# Designing an antibody Fv against a Neisseriaceae helix-turn-helix protein

Target, a helix-turn-helix domain-containing protein from Neisseriaceae (possibly one domain of it): MMNDLEIGYTPRNLKFIRQNSGKTQKEIADVLEVALITVQRWEMPVNVNSHVDMPYKKWLEFIEHFK

Starting Fv (heavy chain H: and light chain L:, each numbered sequentially; target residues take no prefix): VH: EVKLDETGGGLVQPGRPMKLSCVASGFTFDDEFMNWVRQSPEKGLEWVAQISLEYFDYETYYSDSVKGRFTISRDDSKSSVYLQMNNLRAEDMGIYYCTSEDVDPNYWGQGTLVTVSA VL: DVVMTQTPLSLPVSLGDQASISCRSSQSLVDYNGENFLHWYLQKPGQSPKLLIYKAYNRASGVPDRFSGSGSGTDFTLKISRVEAEDLGVYFCSQTLDLAETFGGGTKLEIK

Computed backbone of the complex, before any changes:
Amino acid sequence: MMNDLEIGYTPRNLKFIRQNSGKTQKEIADVLEVALITVQRWEMPVNVNSHVDMPYKKWLEFIEHFK
Amino acid sequence: EVKLDETGGGLVQPGRPMKLSCVASGFTFDDEFMNWVRQSPEKGLEWVAQISLEYFDYETYYSDSVKGRFTISRDDSKSSVYLQMNNLRAEDMGIYYCTSEDVDPNYWGQGTLVTVSA
Amino acid sequence: DVVMTQTPLSLPVSLGDQASISCRSSQSLVDYNGENFLHWYLQKPGQSPKLLIYKAYNRASGVPDRFSGSGSGTDFTLKISRVEAEDLGVYFCSQTLDLAETFGGGTKLEIK
């Protein structure tokens, strides 16, 4: 399995890194300047209707702030 | 077809507790973030609390006006969401709705009236 | 919290008139994708609010095309091209960009 930067964003990778950092979805939303619902939808599994893909630019911002 | 049915409202004295319940049907409850929203003549519509999914360890969020006094919870096996309200104040009076998080589809119950009176 | 301000507070109309309701937010409701997290609801007497328009421009399921939304950023408008009796009630705008949803104070659409 590749490291976080090599495999990029997945809902599970985002959720896992956020939770291991001890951060809430709200804290991530505030740092990335997005709505809480946006972070919730980024972390939803891809097969759920409410899922929205995280843009790679936002993924890179996330990794820079929280890794 | 979709129903959200709030119960548990009524008359309560300031400082006393009350628990609201909401039973859902007609949609996949386990996949919906659930909220409580209240409505009063003085403050209009006010979001109160949100509870997340089992997938997110049932994380909860509260408005500042109720934080520390109210607790939102859910029981997915009963398709139900609850609001435990402690130390009720006059400003908590209003109609309480349970609602789904999403905006399409967007579901609201009929509401249950909470009256706080000395 | 994002403050939502609606005008007018009361809007008397005749059936068949066009109606226009304004909503202003204390901060921009545009996200990084250019989407506006502004929504409109109608609450008829004795009922809970029902969604009309989501993300500024999109009609919810079952909402007639006489309802339309416009605006961006901090200034938004709901228009009803020809008011019908079932359109009477209180209209609310809301936002879901920052934290939890906050609502405008409402606009009562009523017959002259």
């Amino acid at each position: 399995m590749m490291n976080d930067l090599e495999i990029g964003y997945t809902p599970r990778n985002l959720k896992f890194i956020r939770q291991n950092s001890g951060k809430t979805q709200k804290e991530i939303a505030d740092v990335l300047e997005v709505a809480l619902i946006t972070v919730q939808r980024w972390e939803m599994p891809v097969n759920v209707n409410s899922h929205v893909d995280m843009p790679y630019k936002k993924w890179l911002e996330f990794i820079e702030h929280f890794k | 077809e979709v129903k959200l049915d709030e119960t548990g409202g009524g008359l309560v004295q300031p400082g006393r507790p009350m628990k609201l319940s909401c039973v859902a049907s007609g949609f996949t409850f386990d996949d919906e973030f659930m909220n409580w929203v209240r409505q009063s003549p003085e403050k209009g519509l006010e979001w109160v609390a949100q509870i997340s999914l089992e997938y997110f360890d049932y994380e909860t969020y509260y408005s500042d006006s109720v934080k520390g006094r109210f607790t939102i919870s859910r029981d997915d096996s009963k398709s139900s969401v609850y609001l435990q309200m402690n130390n009720l104040r006059a400003e908590d009076m209003g109609i309480y709705y349970c609602t789904s998080e999403d905006v399409d589809p967007n579901y609201w119950g009929q509401g249950t009236l909470v009256t706080v009176s000395a | 919290d994002v403050v939502m301000t609606q005008t007018p507070l009361s809007l008397p109309v005749s059936l068949g008139d066009q109606a226009s309701i304004s909503c202003r937010s204390s901060q921009s409701l545009v996200d990084y994708n250019g989407e506006n997290f502004l929504h409109w609801y109608l609450q008829k007497p004795g009922q809970s609010p029902k969604l009309l328009i989501y993300k500024a421009y999109n009609r919810a399921s079952g909402v007639p095309d006489r309802f339309s939304g416009s605006g961006s950023g901090t200034d938004f408008t709901l228009k009803i091209s020809r008011v019908e009796a079932e359109d009477l009630g209180v209209y609310f705008c809301s936002q879901t960009l920052d934290l939890a949803e906050t609502f405008g104070g409402g606009t009562k659409l009523e017959i002259k």

All structures and binding effects here are computed estimates that only experiments could confirm.

## Round 1: H:Val103→Asp

H:Val103→Asp, in CDR-H3, ranks higher than the starting design and becomes the incumbent. Neither side chain holds a steady contact with the target at this stage. Elsewhere H:Glu59 comes to rest against Thr24, but the contacts do not clearly explain the gain.

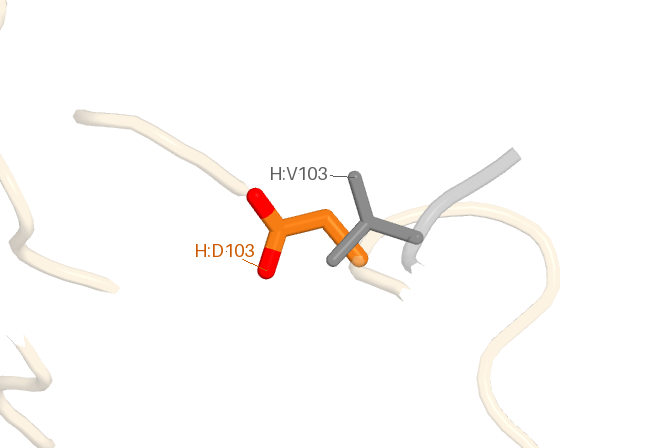
H:Val103→Asp, with the old side chain gray and the new one orange; target residues, otherwise blue, are too distant to appear. These views use one predicted model apiece and draw its polar contacts as dashes; the text follows the consensus of the predictions, so the two can differ.

## Round 2: H:Phe33→Ser and H:Tyr55→Asn

Together, H:Phe33→Ser and H:Tyr55→Asn rank far lower. In the incumbent, H:Phe33 of CDR-H1 lies against Gln40, while H:Tyr55 of CDR-H2 touches Lys15, Met44 and Pro45 and hydrogen-bonds to the Glu43 backbone. The variant cannot be placed reliably, perhaps because small polar groups cannot replace so much aromatic surface.

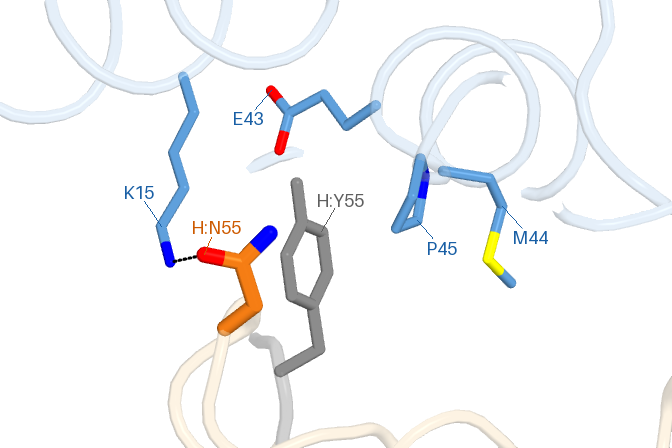
H:Tyr55→Asn, with target Lys15, Glu43, Met44 and Pro45.

## Round 3: H:Tyr55→Ile and L:Leu99→Arg

Pairing H:Tyr55→Ile with L:Leu99→Arg is expected to hurt greatly. The tyrosine ring goes again, and CDR-L3 trades a leucine touching Lys26 and Leu36 for a positive charge that might repel the lysine. No dependable binding arrangement emerges, and either change could be responsible.

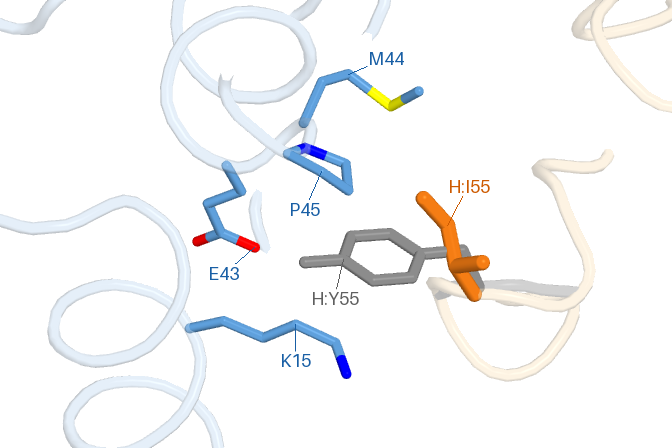
H:Tyr55→Ile superposed on the incumbent's pose, with target Lys15, Glu43, Met44 and Pro45.

## Round 4: L:Leu99→Ile

L:Leu99→Ile underperforms in silico. Both isomers touch Lys26 and Leu36, so the contacts leave the loss unexplained. Branching closer to the backbone may suit this loop less well.

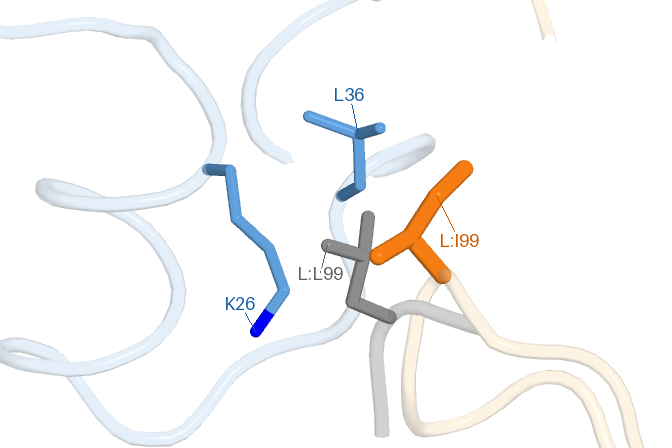
L:Leu99→Ile beside target Lys26 and Leu36.

## Round 5: L:Tyr32→Phe

In CDR-L1, L:Tyr32→Phe ranks lower. Either ring nestles among Val34, Trp42, Pro55 and Lys58, which suggests that the hydroxyl contributes. The tyrosine hydrogen-bonds to Trp42 in the starting model, though not in the incumbent, so that explanation is tentative.

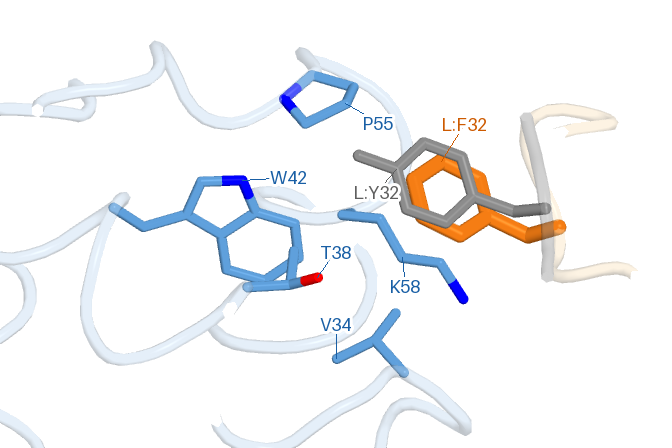
L:Tyr32→Phe among target Val34, Thr38, Trp42, Pro55 and Lys58.

## Round 6: H:Glu59→Leu

H:Glu59→Leu is expected to hurt severely. This CDR-H2 glutamate touches Thr24 in the incumbent and forms a salt bridge with Arg18 in the starting model. With leucine, the Fv has no convincing placement, possibly because a hydrocarbon side chain fits these polar surroundings poorly.

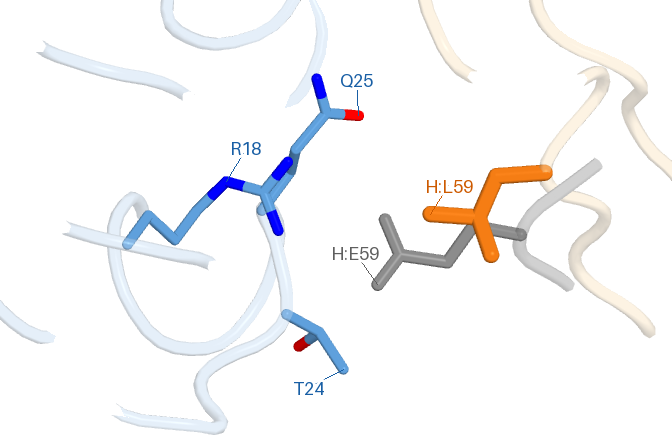
H:Glu59→Leu, with target Arg18, Thr24 and Gln25.

## Round 7: L:Asp31→Glu and L:Leu97→Arg

The combination of L:Asp31→Glu and L:Leu97→Arg outperforms the incumbent in silico, and both changes are kept. L:Asp31 has no steady partner, whereas the longer glutamate reaches Val34 and Thr38, hydrogen-bonding to Thr38 and the Ala35 backbone. L:Arg97 exchanges leucine's contact with Ala35 for one with Val34 and a hydrogen bond to the Glu33 backbone. H:Glu101 also meets Ile37.

The new hydrogen bonds plausibly anchor the light chain to this target loop, whose backbone is available for bonding, although neither change is tested alone.

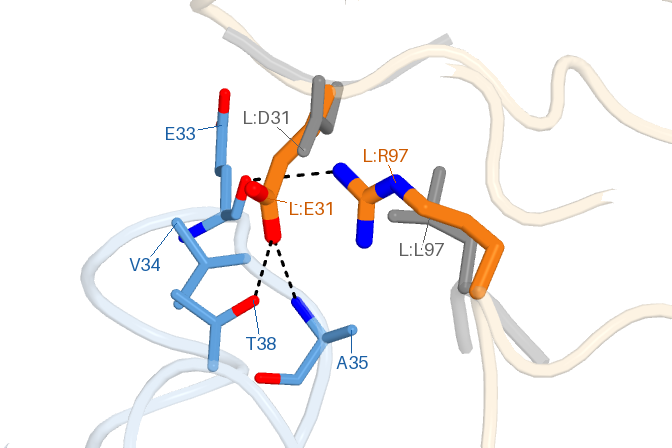
L:Asp31→Glu and L:Leu97→Arg, with target Glu33, Val34, Ala35 and Thr38.

## Round 8: H:Gln50→Asn and L:Thr96→Met

With H:Gln50→Asn and L:Thr96→Met, the design ranks lower. H:Gln50 hydrogen-bonds to Gln40, and asparagine, a methylene shorter, loses that contact. L:Met96 only grazes Ala35, as threonine does. Lost reach is the likelier cause, but the two effects are not separated.

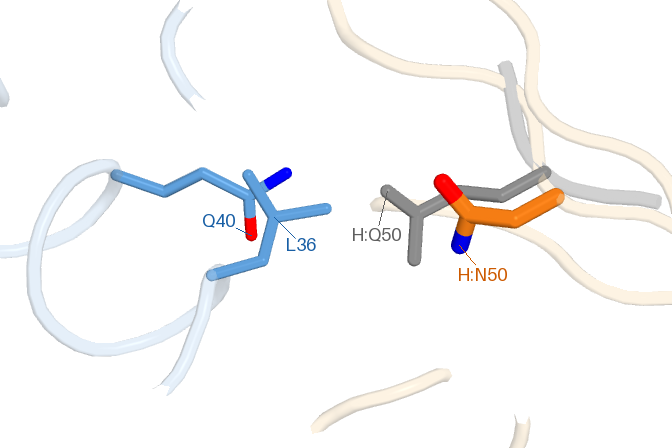
H:Gln50→Asn, with target Leu36 and Gln40.

## Round 9: H:Gln50→Tyr and H:Leu53→Asp

H:Gln50→Tyr plus H:Leu53→Asp underperforms by a wide margin in silico. Tyrosine still hydrogen-bonds to Gln40, but aspartate gives up leucine's contact with Met44, a nonpolar neighbour unlikely to welcome a charge.

The Fv also shifts. It gains contacts with Arg41, Asn49 and Val52, while H:Phe33 leaves Gln40, H:Phe56 leaves Lys15 and H:Tyr61 leaves Lys26. The new contacts apparently do not compensate.

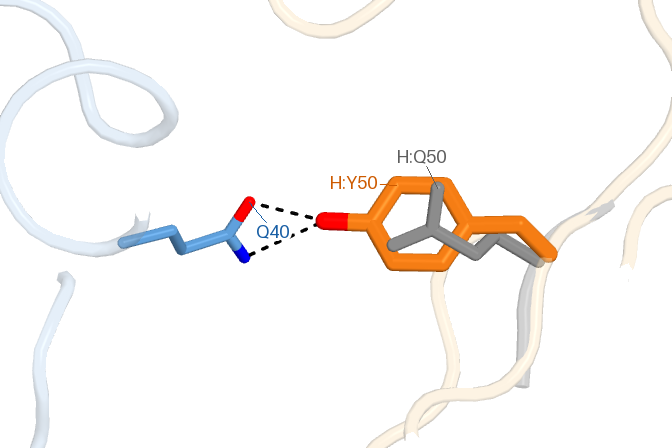
H:Gln50→Tyr and target Gln40, with the earlier binder superposed on the new pose.

## Round 10: H:Leu53→Thr and H:Phe56→Asn

H:Leu53→Thr with H:Phe56→Asn is expected to help, and this CDR-H2 pair joins the incumbent. Threonine keeps the Met44 contact. Asparagine stays against Gln25, drops the ring's contacts with Lys15, Glu43 and Met44, and hydrogen-bonds to the Gln40 backbone.

Nearby, H:Phe33 extends onto Ile37 and Arg41, and the H:Asp31 backbone bonds to Ser50. H:Tyr55 loses its packing against Lys15 and its bond to Glu43, and H:Tyr61 leaves Lys26. The smaller side chains may together let CDR-H1 settle closer.

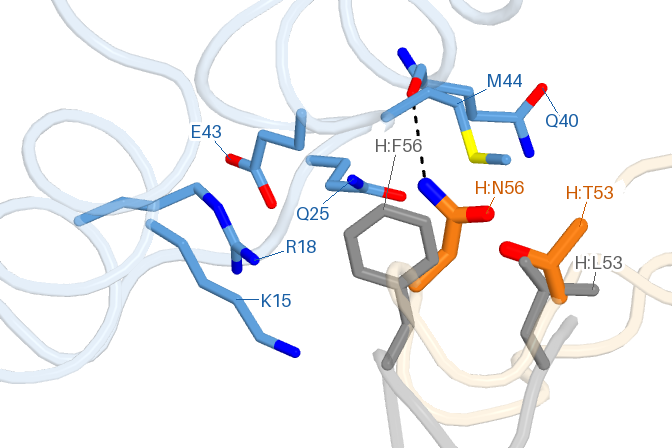
H:Leu53→Thr and H:Phe56→Asn, with target Lys15, Gln25, Gln40, Glu43 and Met44.

## Round 11: H:Glu101→Asn and H:Asp102→Trp

H:Glu101→Asn and H:Asp102→Trp leave the ranking about level and are not kept. H:Glu101 rests on Ile37, whereas asparagine merely brushes Arg41. Tryptophan, replacing an aspartate that now has no steady partner, picks up Ile37. The contact passes between CDR-H3 neighbours, so loss and gain may cancel.

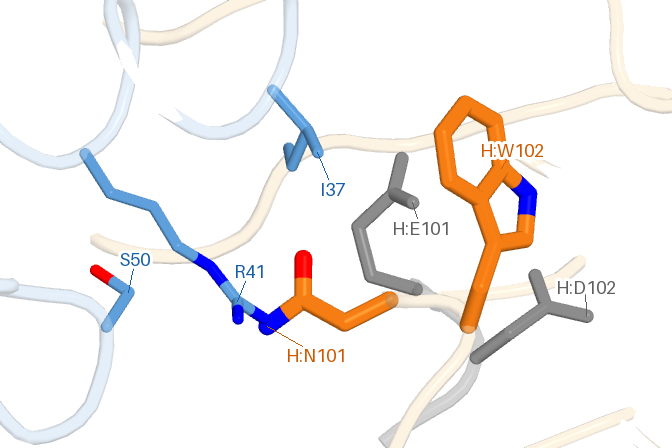
H:Glu101→Asn and H:Asp102→Trp, with target Ile37, Arg41 and Ser50.

## Round 12: H:Glu101→Ser and L:Thr96→Tyr

Combining H:Glu101→Ser with L:Thr96→Tyr makes little predicted difference, so the incumbent stays. Serine leaves Ile37 and forms a backbone hydrogen bond to Arg41. Tyrosine leans on Ile37, where threonine only skims Ala35. Again, another residue seems able to cover Ile37 without net benefit.

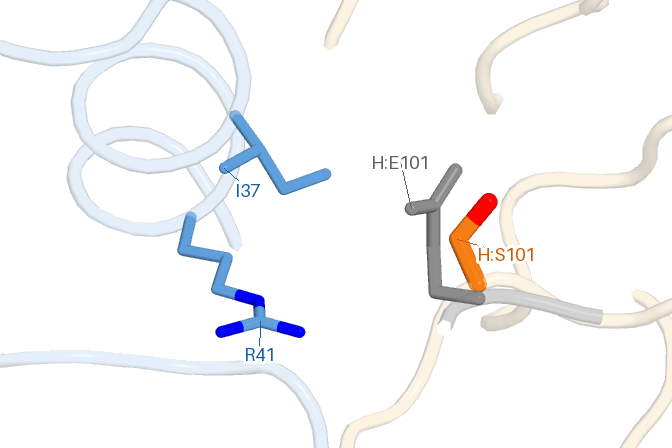
H:Glu101→Ser, with target Ile37 and Arg41.

## Round 13: H:Asn56→Ile and H:Asp57→Trp

The variant carrying H:Asn56→Ile and H:Asp57→Trp ranks much lower. Isoleucine touches Gln25, Glu43 and Met44 but lacks the hydrogen bond to the Gln40 backbone. Tryptophan lies against Lys15 and Gln19, replacing aspartate's salt bridge to the former and hydrogen bond to the latter.

H:Glu59 and H:Tyr61 gain polar contacts, but CDR-H1 loses those acquired in round 10. Nonpolar bulk here appears a poor substitute for matched charges and hydrogen bonds.

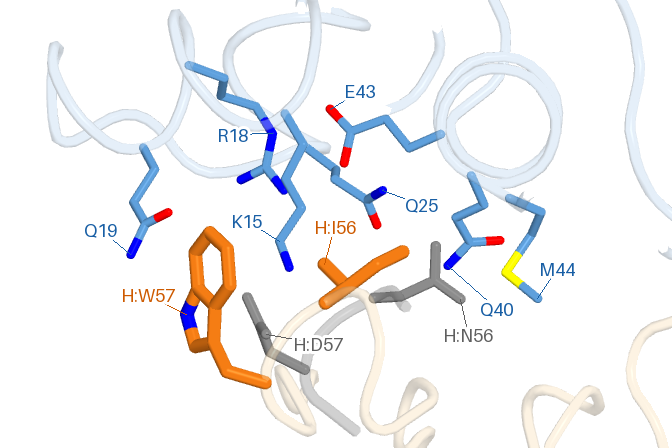
H:Asn56→Ile and H:Asp57→Trp, with target Lys15, Gln19, Gln25, Gln40, Glu43 and Met44.

## Round 14: L:Asp98→His

L:Asp98→His roughly ties with the incumbent in silico and is set aside. Neither residue engages the target steadily. Although L:Asp98 sits near the like-charged Asp30 in the starting model, removing its charge brings no evident benefit here.

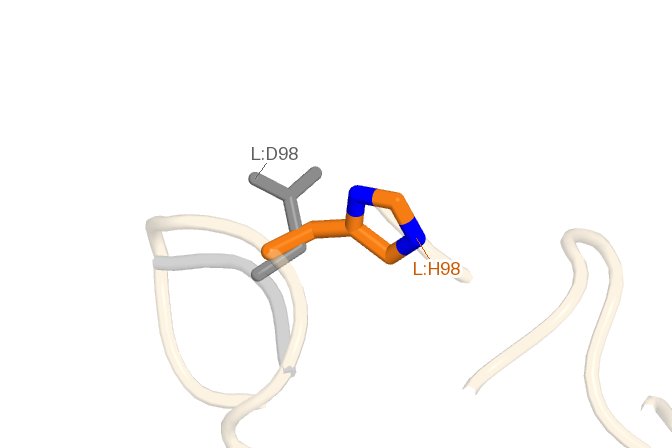
L:Asp98→His, with no target residue near enough to draw.

## Round 15: H:Thr53→Ile and L:Tyr32→Asp

H:Thr53→Ile together with L:Tyr32→Asp is expected to hurt a great deal, and no trustworthy complex is predicted. In the incumbent, H:Thr53 touches Met44, and L:Tyr32 covers Val34, Pro55 and Lys58. Because leucine also reaches Met44 in earlier designs, the lost ring is the stronger suspect, though this is unproven.

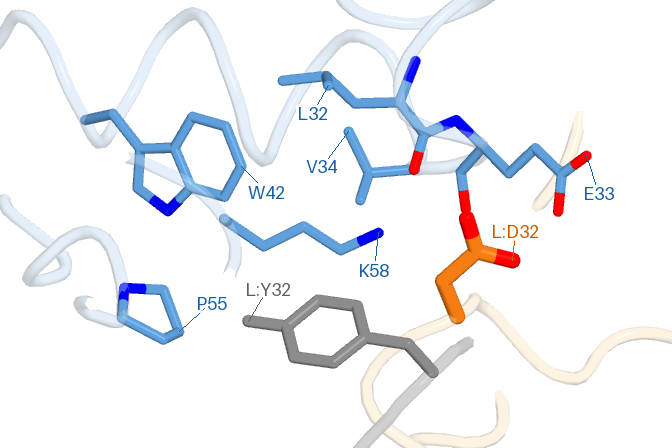
L:Tyr32→Asp superposed on the incumbent's pose, with target Val34, Trp42, Pro55 and Lys58.

## Round 16: H:Asn56→Gly and L:Tyr32→Arg

With H:Asn56→Gly and L:Tyr32→Arg, the Fv ranks far lower and cannot be positioned with confidence. Glycine removes the side chain that meets Gln25 and Gln40 and may loosen CDR-H2. Arginine puts a flexible cation in place of the ring beside Lys58. Either could disrupt the fit.

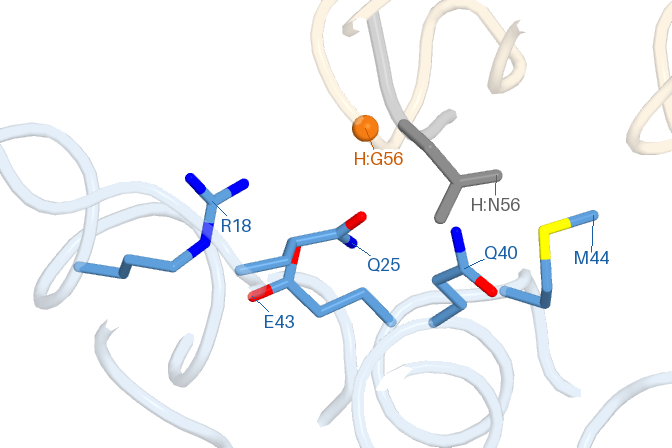
H:Asn56→Gly, with target Arg18, Gln25, Gln40, Glu43 and Met44.

## The resulting design and what the target favors

The best design carries H:Leu53→Thr, H:Phe56→Asn, H:Val103→Asp, L:Asp31→Glu and L:Leu97→Arg. It ranks far higher than the start, with moderate confidence in its predicted interface.

Final sequence: VH: EVKLDETGGGLVQPGRPMKLSCVASGFTFDDEFMNWVRQSPEKGLEWVAQISTEYNDYETYYSDSVKGRFTISRDDSKSSVYLQMNNLRAEDMGIYYCTSEDDDPNYWGQGTLVTVSA VL: DVVMTQTPLSLPVSLGDQASISCRSSQSLVEYNGENFLHWYLQKPGQSPKLLIYKAYNRASGVPDRFSGSGSGTDFTLKISRVEAEDLGVYFCSQTRDLAETFGGGTKLEIK

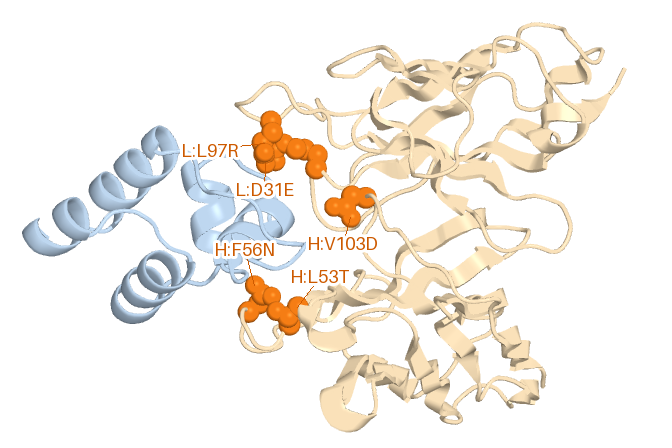
The final complex, with the target pale blue, the binder pale orange and the changed side chains as orange spheres.

In the heavy chain, the predictions favor aromatic cover bordered by polar partners. H:Phe33 spans Ile37, Gln40, Arg41 and Met44, while H:Tyr55 covers Met44 and Pro45, and the uncharged H:Thr53 also meets Met44. The amides H:Gln50 and H:Asn56 hydrogen-bond to Gln40. Acids answer the target's positive charges: H:Asp57 pairs with Lys15, and H:Asp103, initially without a partner, pairs with Arg41 in the final model.

In the light chain, they favor L:Tyr32 against Val34, Pro55 and Lys58, and the long polar pair L:Glu31 and L:Arg97 for bonding to the backbone of the Glu33–Ala35 loop.

The single changes to avoid are L:Tyr32→Phe, L:Leu99→Ile and especially H:Glu59→Leu. On the less certain evidence of paired changes, the predictions also disfavor stripping the rings from H:Phe33, H:Tyr55 or L:Tyr32, shortening H:Gln50, putting an acid at H:53, and replacing H:Asn56 and H:Asp57 with nonpolar bulk.